The starting design is an antibody Fv that sits across a helix of its target, a terminase from Comamonadaceae. The third heavy-chain loop and the light chain cover much of that helix, while the second heavy-chain loop meets its far end. Every structure and binding outcome here is computed, with no experiment behind it.

Target sequence: MRKRPTKPKPPTGLSSEARALWVATNDEYSFETAADFALLRQLCETLDRLREIQVAIKTGGLMVAGSQGQMRVNPLLQAEEAARRTILAHVRALRLTSTLEI

Starting design: VH: EVQLVESGGGLVQPGGSLRLSCAASGFTISDYGIHWVRQAPGKGLEWVASIYLRKGATYYADSVKGRFTISADTSKNTAYLQMNSLRAEDTAVYYCARGGDFLTPLAYKYWGQGTLVTVSS VL: DIQMTQSPSSLSASVGDRVTITCRASQSVDVIVAWYQQKPGKAPKLLIYSDSSLASGVPSRFSGSRSGTDFTLTISSLQPEDFATYYCQQLYDAPYTFGQGTKVEIK

Computed backbone of the complex, before any changes:
């Protein structure tokens, strides 16, 4: 009889990068509570959102046309910063090491 | 910068024992998984053992379970592979390796240069 | 235990050829496969992680892909420095098994 997996599977819908993060953190850290796994899922989902935002910024540029044709800072830059702050907050809450780079 | 240096290889008779060391520099050993991989002469790579110090978990290949013990001394930033009841088929170059950073977490990004273990009478 | 069946065991190709190496996992390993290059007398070097992500400093002619449990390493235009042995590894669950290796020889 094959041995059952001992670690929780990554949630559906994550990118390859986020799925790898899920598996790696479960190999390196012990998570015990439903709250820990909820935070880890949110971390993984936020990483995927950050990557989507970064692609959109690369495509659209740092400056975009405003509603009146004026050039303005791409509003996705604020969303990118917010996603980074959320990731760091979850890293701290889960007590992950400073080896994480985003 | 990041370096892993294996030592402790040599010639040993069947049934003997040997302890390999993996001295780490450029990072703190407790923050990463540390892995031993061996390669018999002219053969492929074979995973041997892994230690995850934060989780307190060790894993072993079936071919070495009960004979080999992976451990670490965080004060010396060094991992060890204690090899007992050695057999001729344990003859190999033994590498230690570290997992990657956040962006490459499930891959052996850093490798030592290896230490040769020869088991023969 | 998860078996990684790598093919071919060896191949010969000319500079500029497209080379494809395949690993099949005996069960699901999600996307958690890495590819390594090893030259004689050297430690392995990471090429690809998480099935398709290129490691830092690796030339863009290397790529990885997945279809189910079949994983593929592709070299789009073989160069003389690509003479080496290539290994896949699953890192989904212990034991973290390697494929048997593929020796690539350049004509």
């Amino acid at each position: 009889m094959r041995k059952r997996p001992t670690k929780p599977k990554p949630p559906t819908g994550l990118s390859s990068e986020a799925r790898a993060l899920w598996v790696a953190t479960n190999d390196e850290y012990s998570f015990e509570t439903a709250a820990d796994f909820a935070l880890l899922r949110q971390l993984c989902e936020t990483l995927d959102r950050l990557r989507e935002i970064q692609v959109a910024i690369k495509t659209g540029g740092l400056m975009v046309a405003g509603s009146q044709g004026q050039m303005r800072v791409n509003p996705l830059l604020q969303a990118e910063e917010a996603a980074r702050r959320t990731i760091l907050a979850h890293v701290r809450a889960l007590r992950l090491t400073s080896t994480l780079e985003i | 910068e990041v370096q892993l240096v294996e030592s402790g290889g040599g010639l040993v008779q069947p049934g003997g024992s040997l302890r390999l060391s993996c001295a780490a520099s450029g990072f703190t050993i407790s923050d990463y998984g540390i892995h031993w991989v061996r390669q018999a002469p002219g053969k492929g790579l074979e995973w041997v053992a892994s230690i995850y110090l934060r989780k307190g978990a060790t894993y072993y290949a079936d071919s070495v379970k009960g004979r080999f013990t992976i451990s670490a001394d965080t004060s010396k930033n060094t991992a060890y592979l204690q090899m007992n009841s050695l057999r001729a088929e344990d003859t190999a170059v033994y590498y230690c390796a570290r997992g990657g950073d956040f962006l490459t977490p499930l891959a052996y990004k850093y490798w030592g240069q290896g230490t040769l273990v020869t088991v023969s009478s | 235990d998860i078996q990684m069946t790598q093919s071919p065991s060896s191949l010969s190709a000319s500079v500029g050829d497209r080379v494809t190496i395949t690993c099949r996992a005996s069960q699901s390993v999600d996307v958690i496969v890495a590819w390594y290059q090893q030259k004689p007398g050297k430690a392995p070097k990471l090429l690809i992680y998480s099935d398709s992500s290129l490691a830092s400093g690796v030339p863009s002619r290397f790529s990885g892909s997945r279809s189910g449990t079949d994983f593929t390493l592709t070299i789009s235009s073989l160069q003389p420095e690509d003479f080496a042995t290539y290994y896949c590894q699953q890192l989904y669950d212990a034991p973290y098994t390697f494929g048997q290796g593929t020796k690539v020889e350049i004509k």

Numbering runs sequentially along each chain. Binder residues are marked VH or VL, and unmarked residues belong to the target. At the outset, VH P105, VH L106 and VL I32 cover a nonpolar patch formed by A20, V23 and A24, and VH F102 reaches L21 and L100. VH Y52 lies against D27 and E28, and VL D30 forms a salt bridge with R19. Each round is compared with the best design so far, called the reference.

The first round makes VH I29→L, at a CDR-H1 position with no lasting target contact. The variant's affinity is estimated to be close to that of the reference. Leucine stays clear of the target too, so this swap of similar side chains probably goes unnoticed at the interface. The starting design remains the reference.

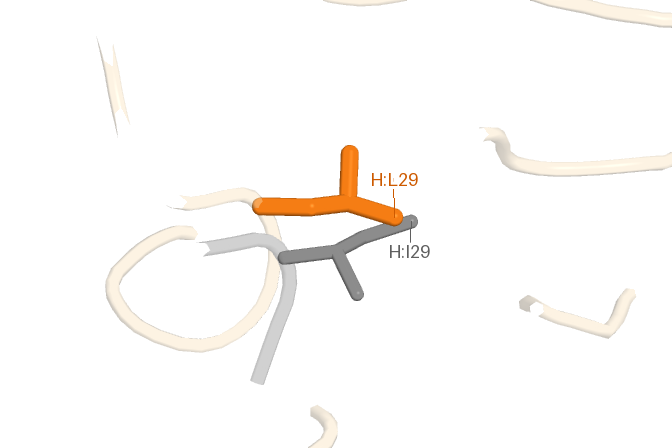
VH I29→L, with no target residue near enough to draw; close-ups show the old side chain in gray, the new one in orange and target residues in blue. In every panel, a dashed line is a polar contact in that particular model; the discussion ignores those that don't recur across predictions.

Round two combines VH K55→L, VH L106→S and VL D30→E. The lysine hydrogen-bonds to the backbone at N26 and E28 and touches Y29, the leucine covers the nonpolar patch, and the aspartate pairs with R19. Together, the substitutions are predicted to make the antibody bind worse, and they are dropped. The variant cannot be placed reliably on the target. Lost nonpolar cover is a plausible cause, but the three effects cannot be separated here.

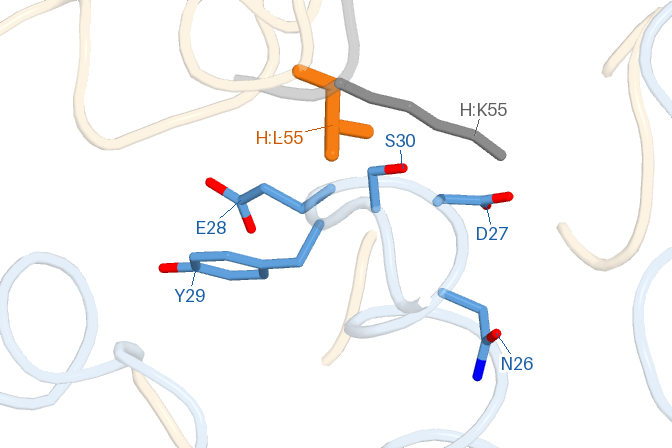
VH K55→L beside target residues N26 through S30.

Round three takes VL D30→E alone, lengthening the CDR-L1 side chain that pairs with R19. In the prediction, this greatly improves binding, and the variant becomes the reference. Oddly, the salt bridge disappears, and glutamate only grazes K9 and R19. Elsewhere, VL I32 gains R19, VL S50 gains E17 and VH P105 gains L21, while VL V31 leaves S16. The benefit may come from the Fv settling differently against the helix.

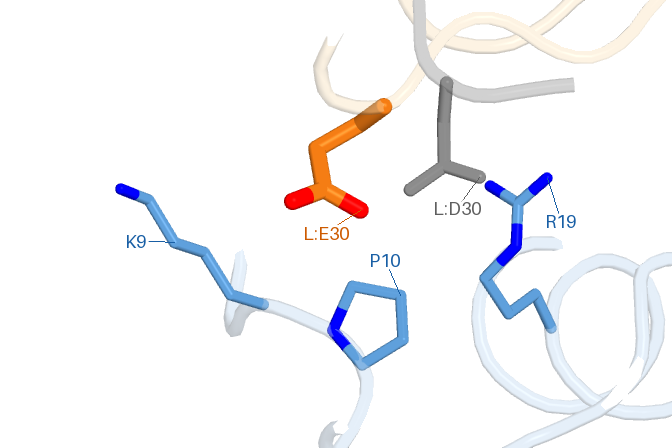
VL D30→E with K9, P10 and R19.

Next come VH G33→K, VL S50→H and VL Y92→W. The glycine lies just within reach of E28, the serine rests on E17, and the tyrosine touches V23 and K7, with a backbone hydrogen bond to the latter. Predicted affinity declines sharply, so the reference stays. Lysine reaches E28, histidine meets S16 and A20, and tryptophan adds P10. However, VH Y52 loses E28, and VH P105 trades A20 and L21 for A24. The added bulk may displace useful contacts.

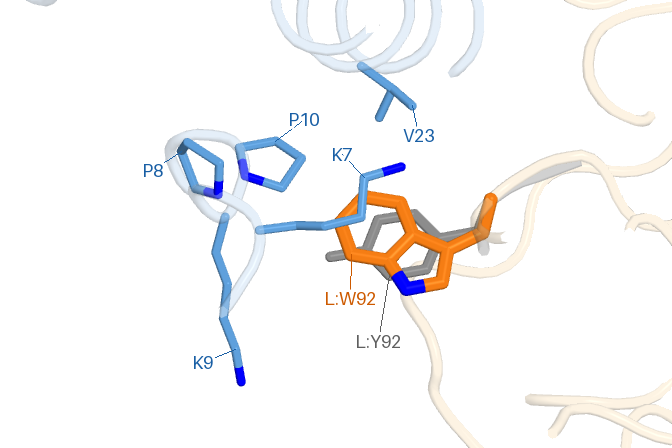
VL Y92→W with K7 through P10 and V23.

Round five makes only VL S50→T, at the CDR-L2 serine against E17. Affinity is estimated to be far below that of the reference, and the substitution is discarded. No dependable bound structure emerges. Threonine keeps the hydroxyl but adds a methyl group, for which there may be little room.

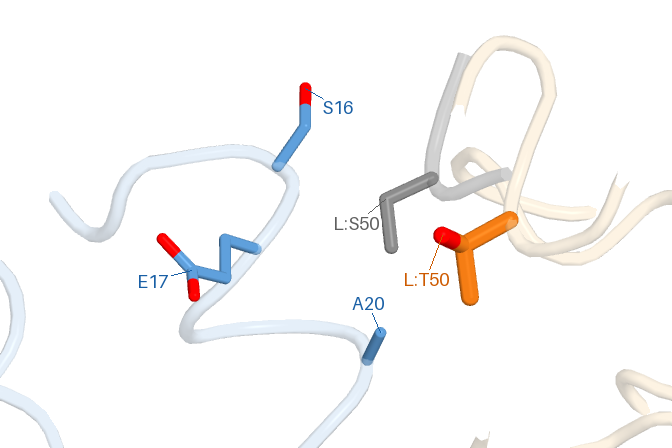
VL S50→T near S16, E17 and A20.

Round six, VL S50→G, removes that serine's side chain altogether. This is predicted to make the antibody bind much worse, and serine stays. The placement is again uncertain. Crowding cannot explain a loss with glycine, so the site seems to need both serine's small size and its polar side chain.

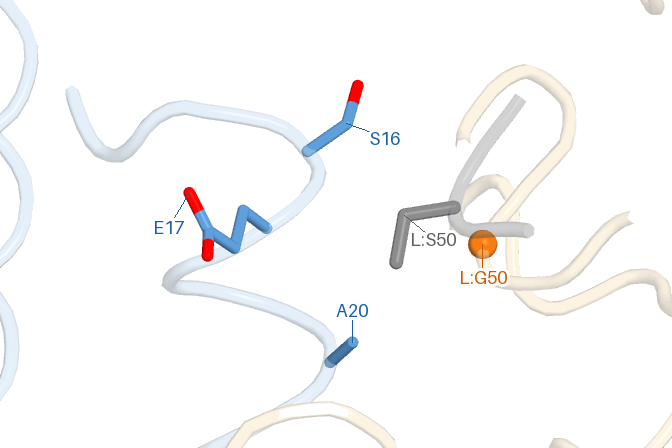
VL S50→G near S16, E17 and A20.

In the same loop, VL S53→N replaces a serine that only brushes E17. The substitution appears to impair modelled binding severely and is set aside. There is no trustworthy structure to inspect, and the serine's faint contact does not explain so large an effect.

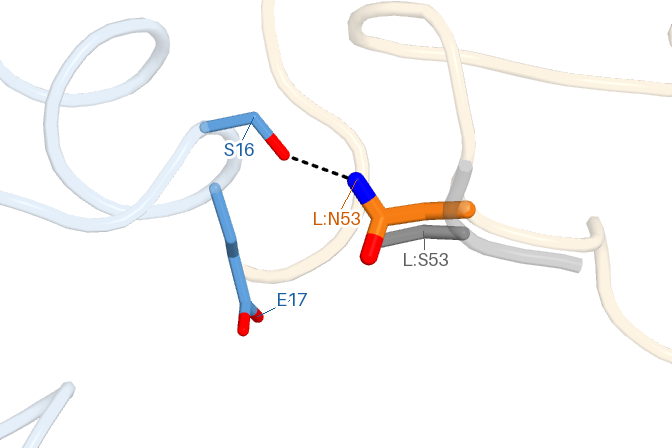
VL S53→N near S16 and E17.

Round eight moves to CDR-H3 with VH L103→F, where leucine has only a glancing contact with E17. Predicted affinity holds steady. The ring lies against E101 and I102 at the target's C-terminus, and VL E30 gains a salt bridge with K9. The position evidently has room for a ring, but the new contacts bring no clear benefit, and leucine is kept.

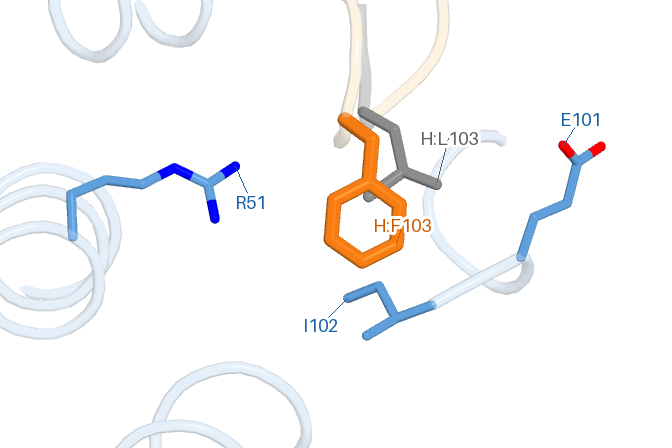
VH L103→F with R51, E101 and I102.

Round nine makes VH P105→R, replacing the proline that sits on A20 and L21. Affinity is estimated to be higher than that of the reference, so arginine is carried forward. It stretches along A24, forms a salt bridge with E28 and hydrogen-bonds to the T97 backbone. VH D31 also picks up T97, and VH L103 reaches L47. A long, positive side chain probably suits this spot because its stem can cover the helix while its tip meets the acid.

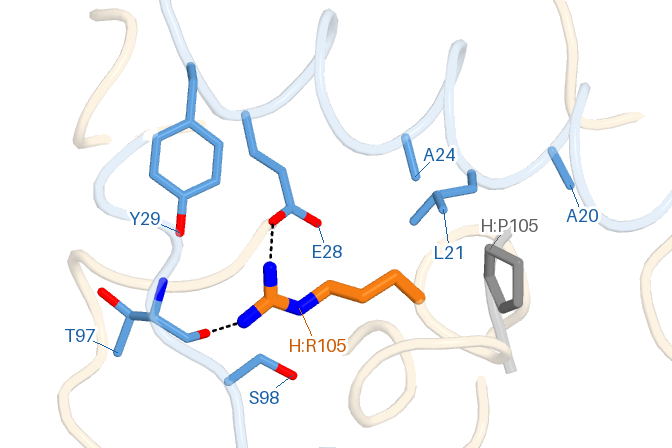
VH P105→R among A20, L21, A24, E28, Y29 and T97.

Round ten alters CDR-L1 with VL E30→D, VL V31→T and VL I32→F. In the reference, the glutamate has a backbone hydrogen bond with R19, the valine skims R19, and the isoleucine covers R19, A20 and V23. The set is predicted to make binding much worse and is not kept. Aspartate restores the R19 salt bridge, threonine touches S16, and phenylalanine retains isoleucine's partners. Meanwhile, VL Y49 loses its hydrogen bond to E17, and VL S50 loses touch with that residue. Undoing round three may account for part of the loss, though the other substitutions could contribute.

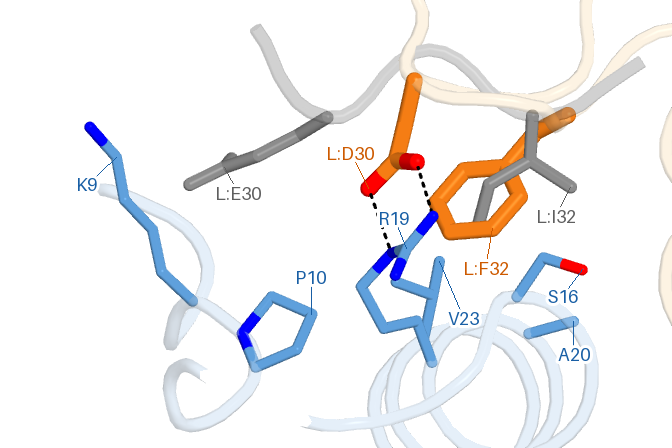
VL I32→F and VL E30→D with K9, P10, S16, R19, A20 and V23.

Round eleven brings together VH L103→V, VL Y92→N and VL D93→P. The leucine touches L47, the tyrosine contacts K7 and V23, and the aspartate forms a salt bridge with K7. The combination appears to improve modelled binding, and it becomes the reference. Valine nestles among E17, L47, E101 and I102, and both it and VH D101 make backbone hydrogen bonds with E101. VH F102 gains L43. Asparagine hydrogen-bonds to K7 and keeps V23, while proline gives up the salt bridge. A closer fit between CDR-H3 and the target's tail is a plausible reason, but no single substitution can take the credit.

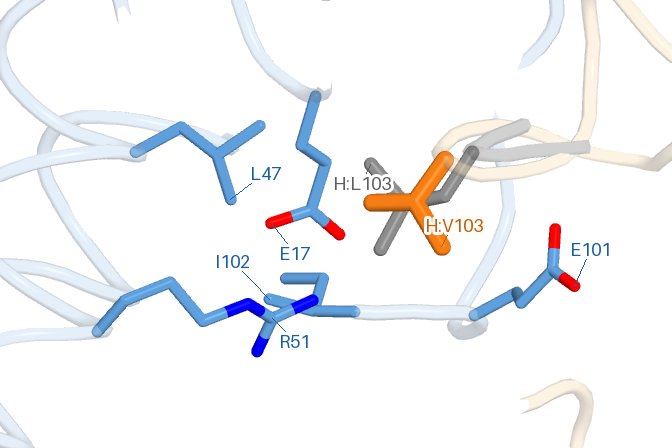
VH L103→V with E17, L47, R51, E101 and I102.

Then comes VH R105→K. The arginine now lies along A24, pairs with E28 and hydrogen-bonds to Y29. Predicted affinity is essentially unchanged, and arginine stays. Lysine preserves the A24 contact and the salt bridge, which suggests that these are what the position needs. The backbone hydrogen bonds from VH D101, VH F102 and VH V103 to E101 vanish without evident cost.

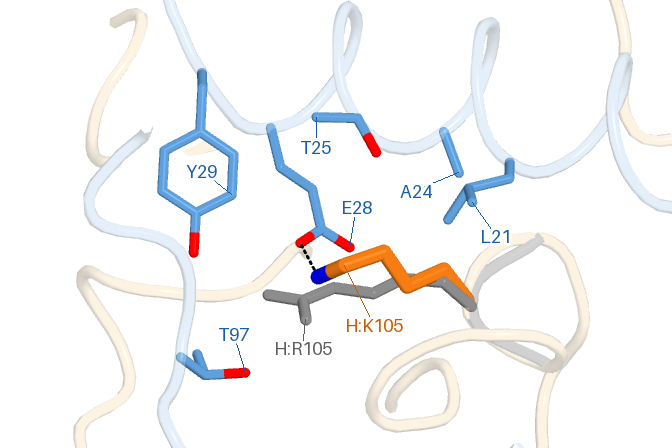
VH R105→K with A24, E28, Y29 and T97.

Round thirteen combines VH G33→S, VH T104→N and VL I32→Y. The glycine is at the fringe of E28, the threonine hydrogen-bonds to E101, and the isoleucine covers R19, A20 and V23. Affinity is estimated to be far lower than that of the reference, which stands. The complex cannot be modelled with confidence. All three side chains grow, so crowding is possible, but its source is unclear.

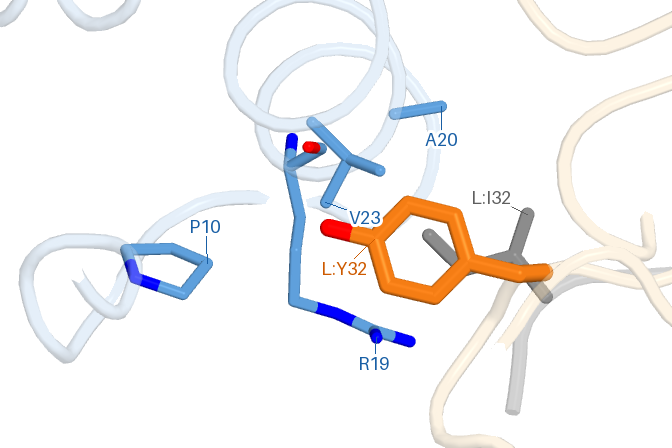
VL I32→Y, with the variant laid onto the earlier design's pose, beside P10, R19, A20 and V23.

Round fourteen makes VH Y52→N, VH R105→M and VL V29→S. The tyrosine lies against D27 and E28, the arginine pairs with E28, and the valine just reaches R19. These changes are predicted to make the antibody bind worse and are left behind. Asparagine hardly meets the two acids, and serine has no lasting contact. Methionine spans A24, T25, E28 and Y29 but cannot form a salt bridge. VH K55 gains hydrogen bonds yet comes near the like-charged K7, and the backbone bonds to E101 go. A weaker hold around E28 may be the main cost.

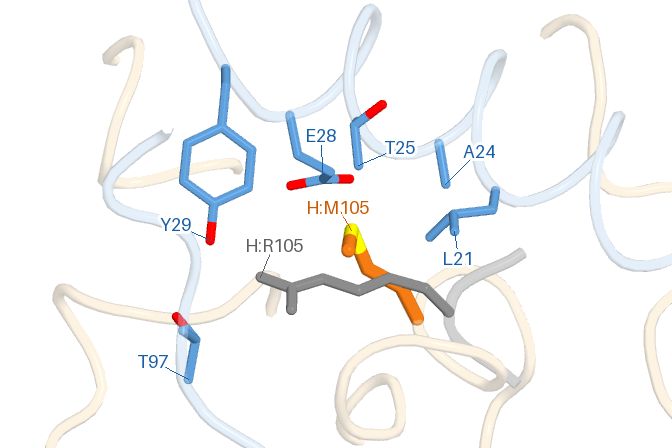
VH R105→M with A24, T25, E28 and Y29.

Next, VH L106→H replaces the leucine covering A20, V23 and A24. This appears to impair modelled binding, so leucine remains. Histidine keeps only A20, and the backbone bonds to E101 are lost. A flat, polar ring is probably a poor match for this nonpolar patch, in keeping with the decline when serine was tried here alongside other substitutions.

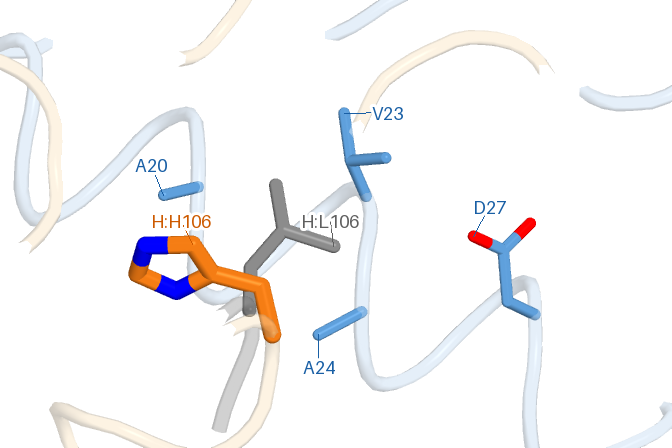
VH L106→H with A20, V23, A24 and D27.

Round sixteen groups VH G33→D, VL Y49→E and VL S50→R. The glycine borders E28, while the framework tyrosine and the serine both touch E17, the tyrosine with a hydrogen bond. Predicted affinity falls steeply, and none is retained. The Fv shifts on the target, and CDR-H2 loses contacts with N26 and Y29. Neither new acid finds a stable partner, although arginine reaches E17 and A20. Repulsion from E17 and E28 could contribute, as could replacing the sensitive serine.

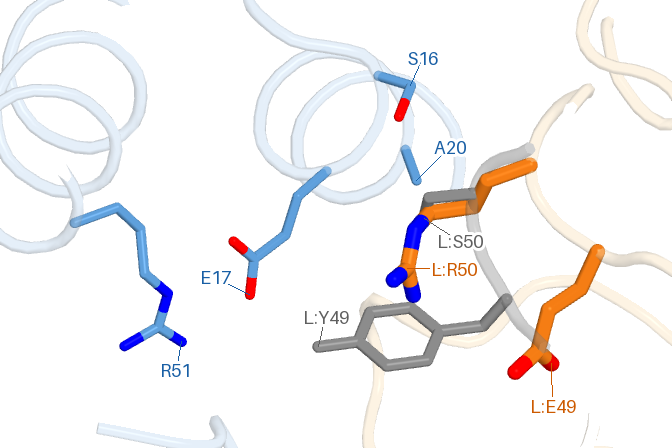
VL S50→R and VL Y49→E with S16, E17, A20 and R51.

Round seventeen makes VH V103→R, at the valine set among E17, L47, E101 and I102. Affinity is estimated to be lower than that of the reference, and valine stays. Arginine forms a salt bridge with E17 but also presses against the positive R51. The L47 and I102 contacts disappear, along with the backbone bonds to E101 and the contact between VH F102 and L43. Since leucine, phenylalanine and valine are all accommodated here, charge looks a likelier problem than bulk alone.

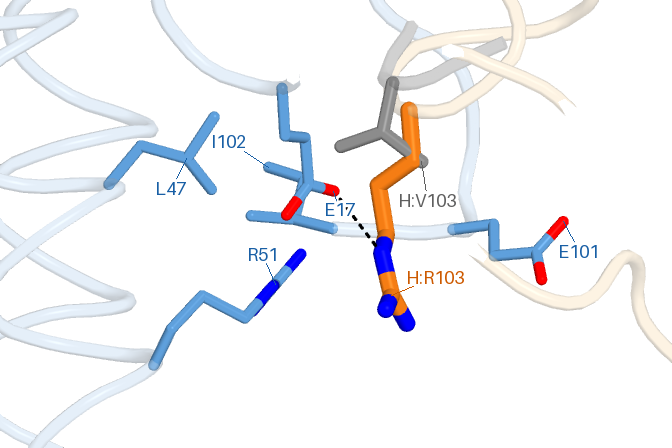
VH V103→R with E17, L47, R51, E101 and I102.

Round eighteen combines VH F102→W, VL V29→T and VL S53→Q. The phenylalanine fills a hydrophobic pocket lined by L21, L43, I87, V91 and I102, and it also bonds to E101 through the backbone. The valine and serine lightly touch R19 and E17, respectively. The trio is predicted to make binding worse and is dropped. Tryptophan keeps the pocket contacts, threonine stays at the edge of R19, and glutamine leans on E17, but the backbone bonds to E101 are lost. The larger ring may strain the loop, though the earlier loss with asparagine also casts suspicion on VL position 53.

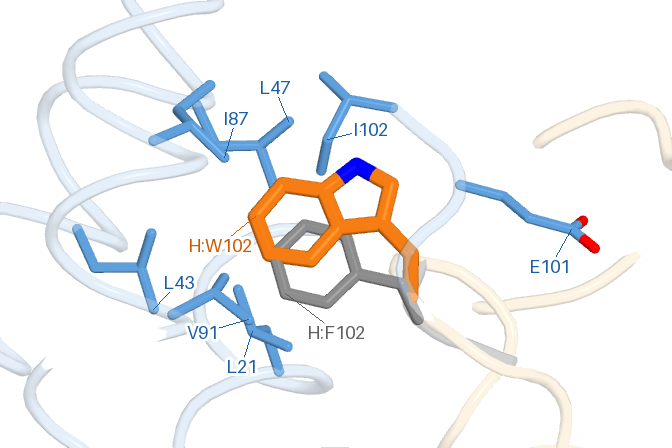
VH F102→W among L21, L43, L47, I87, V91, E101 and I102.

The best design overall is the one from round eleven, carrying VH L103→V, VH P105→R, VL D30→E, VL Y92→N and VL D93→P. It is predicted to bind far better than the starting design, and its interface is modelled with confidence.

Final design: VH: EVQLVESGGGLVQPGGSLRLSCAASGFTISDYGIHWVRQAPGKGLEWVASIYLRKGATYYADSVKGRFTISADTSKNTAYLQMNSLRAEDTAVYYCARGGDFVTRLAYKYWGQGTLVTVSS VL: DIQMTQSPSSLSASVGDRVTITCRASQSVEVIVAWYQQKPGKAPKLLIYSDSSLASGVPSRFSGSRSGTDFTLTISSLQPEDFATYYCQQLNPAPYTFGQGTKVEIK

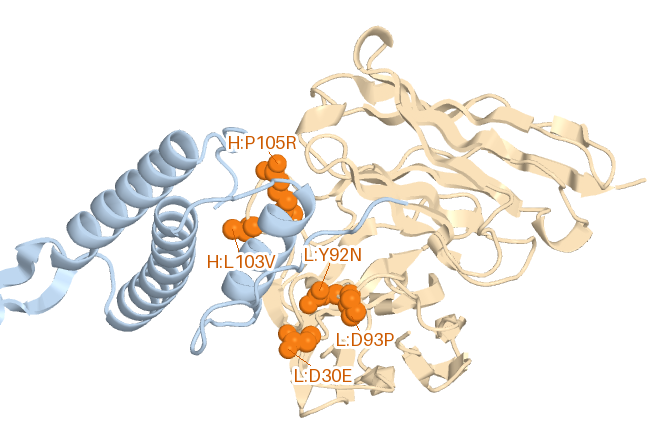
The whole final complex, with the target in pale blue, the binder in pale orange and side chains that differ from the start as orange spheres.

Against this target, the predictions favor a nonpolar center with well-placed polar partners around it. CDR-H3 carries much of the interface: phenylalanine at VH 102 in the hydrophobic pocket, a nonpolar residue such as valine at VH 103, arginine or lysine at VH 105 facing E28, and leucine at VH 106 over A20, V23 and A24. On the light chain, they favor glutamate over aspartate at VL 30 and serines at VL 50 and VL 53 beside E17. VH G33, VH Y52, VL I32 and VL Y49 also seem worth keeping, although they were only changed in combinations, as were the retained VL N92 and VL P93.

The predictions argue against polar side chains on the nonpolar patch, positive charge beside R51 and even modest changes to the two CDR-L2 serines. They also give little reason to pursue salt bridges for their own sake, since the bridge to E28 accompanies a predicted gain, while those from VL D30 to R19 and from VH R103 to E17 belong to designs expected to bind more weakly.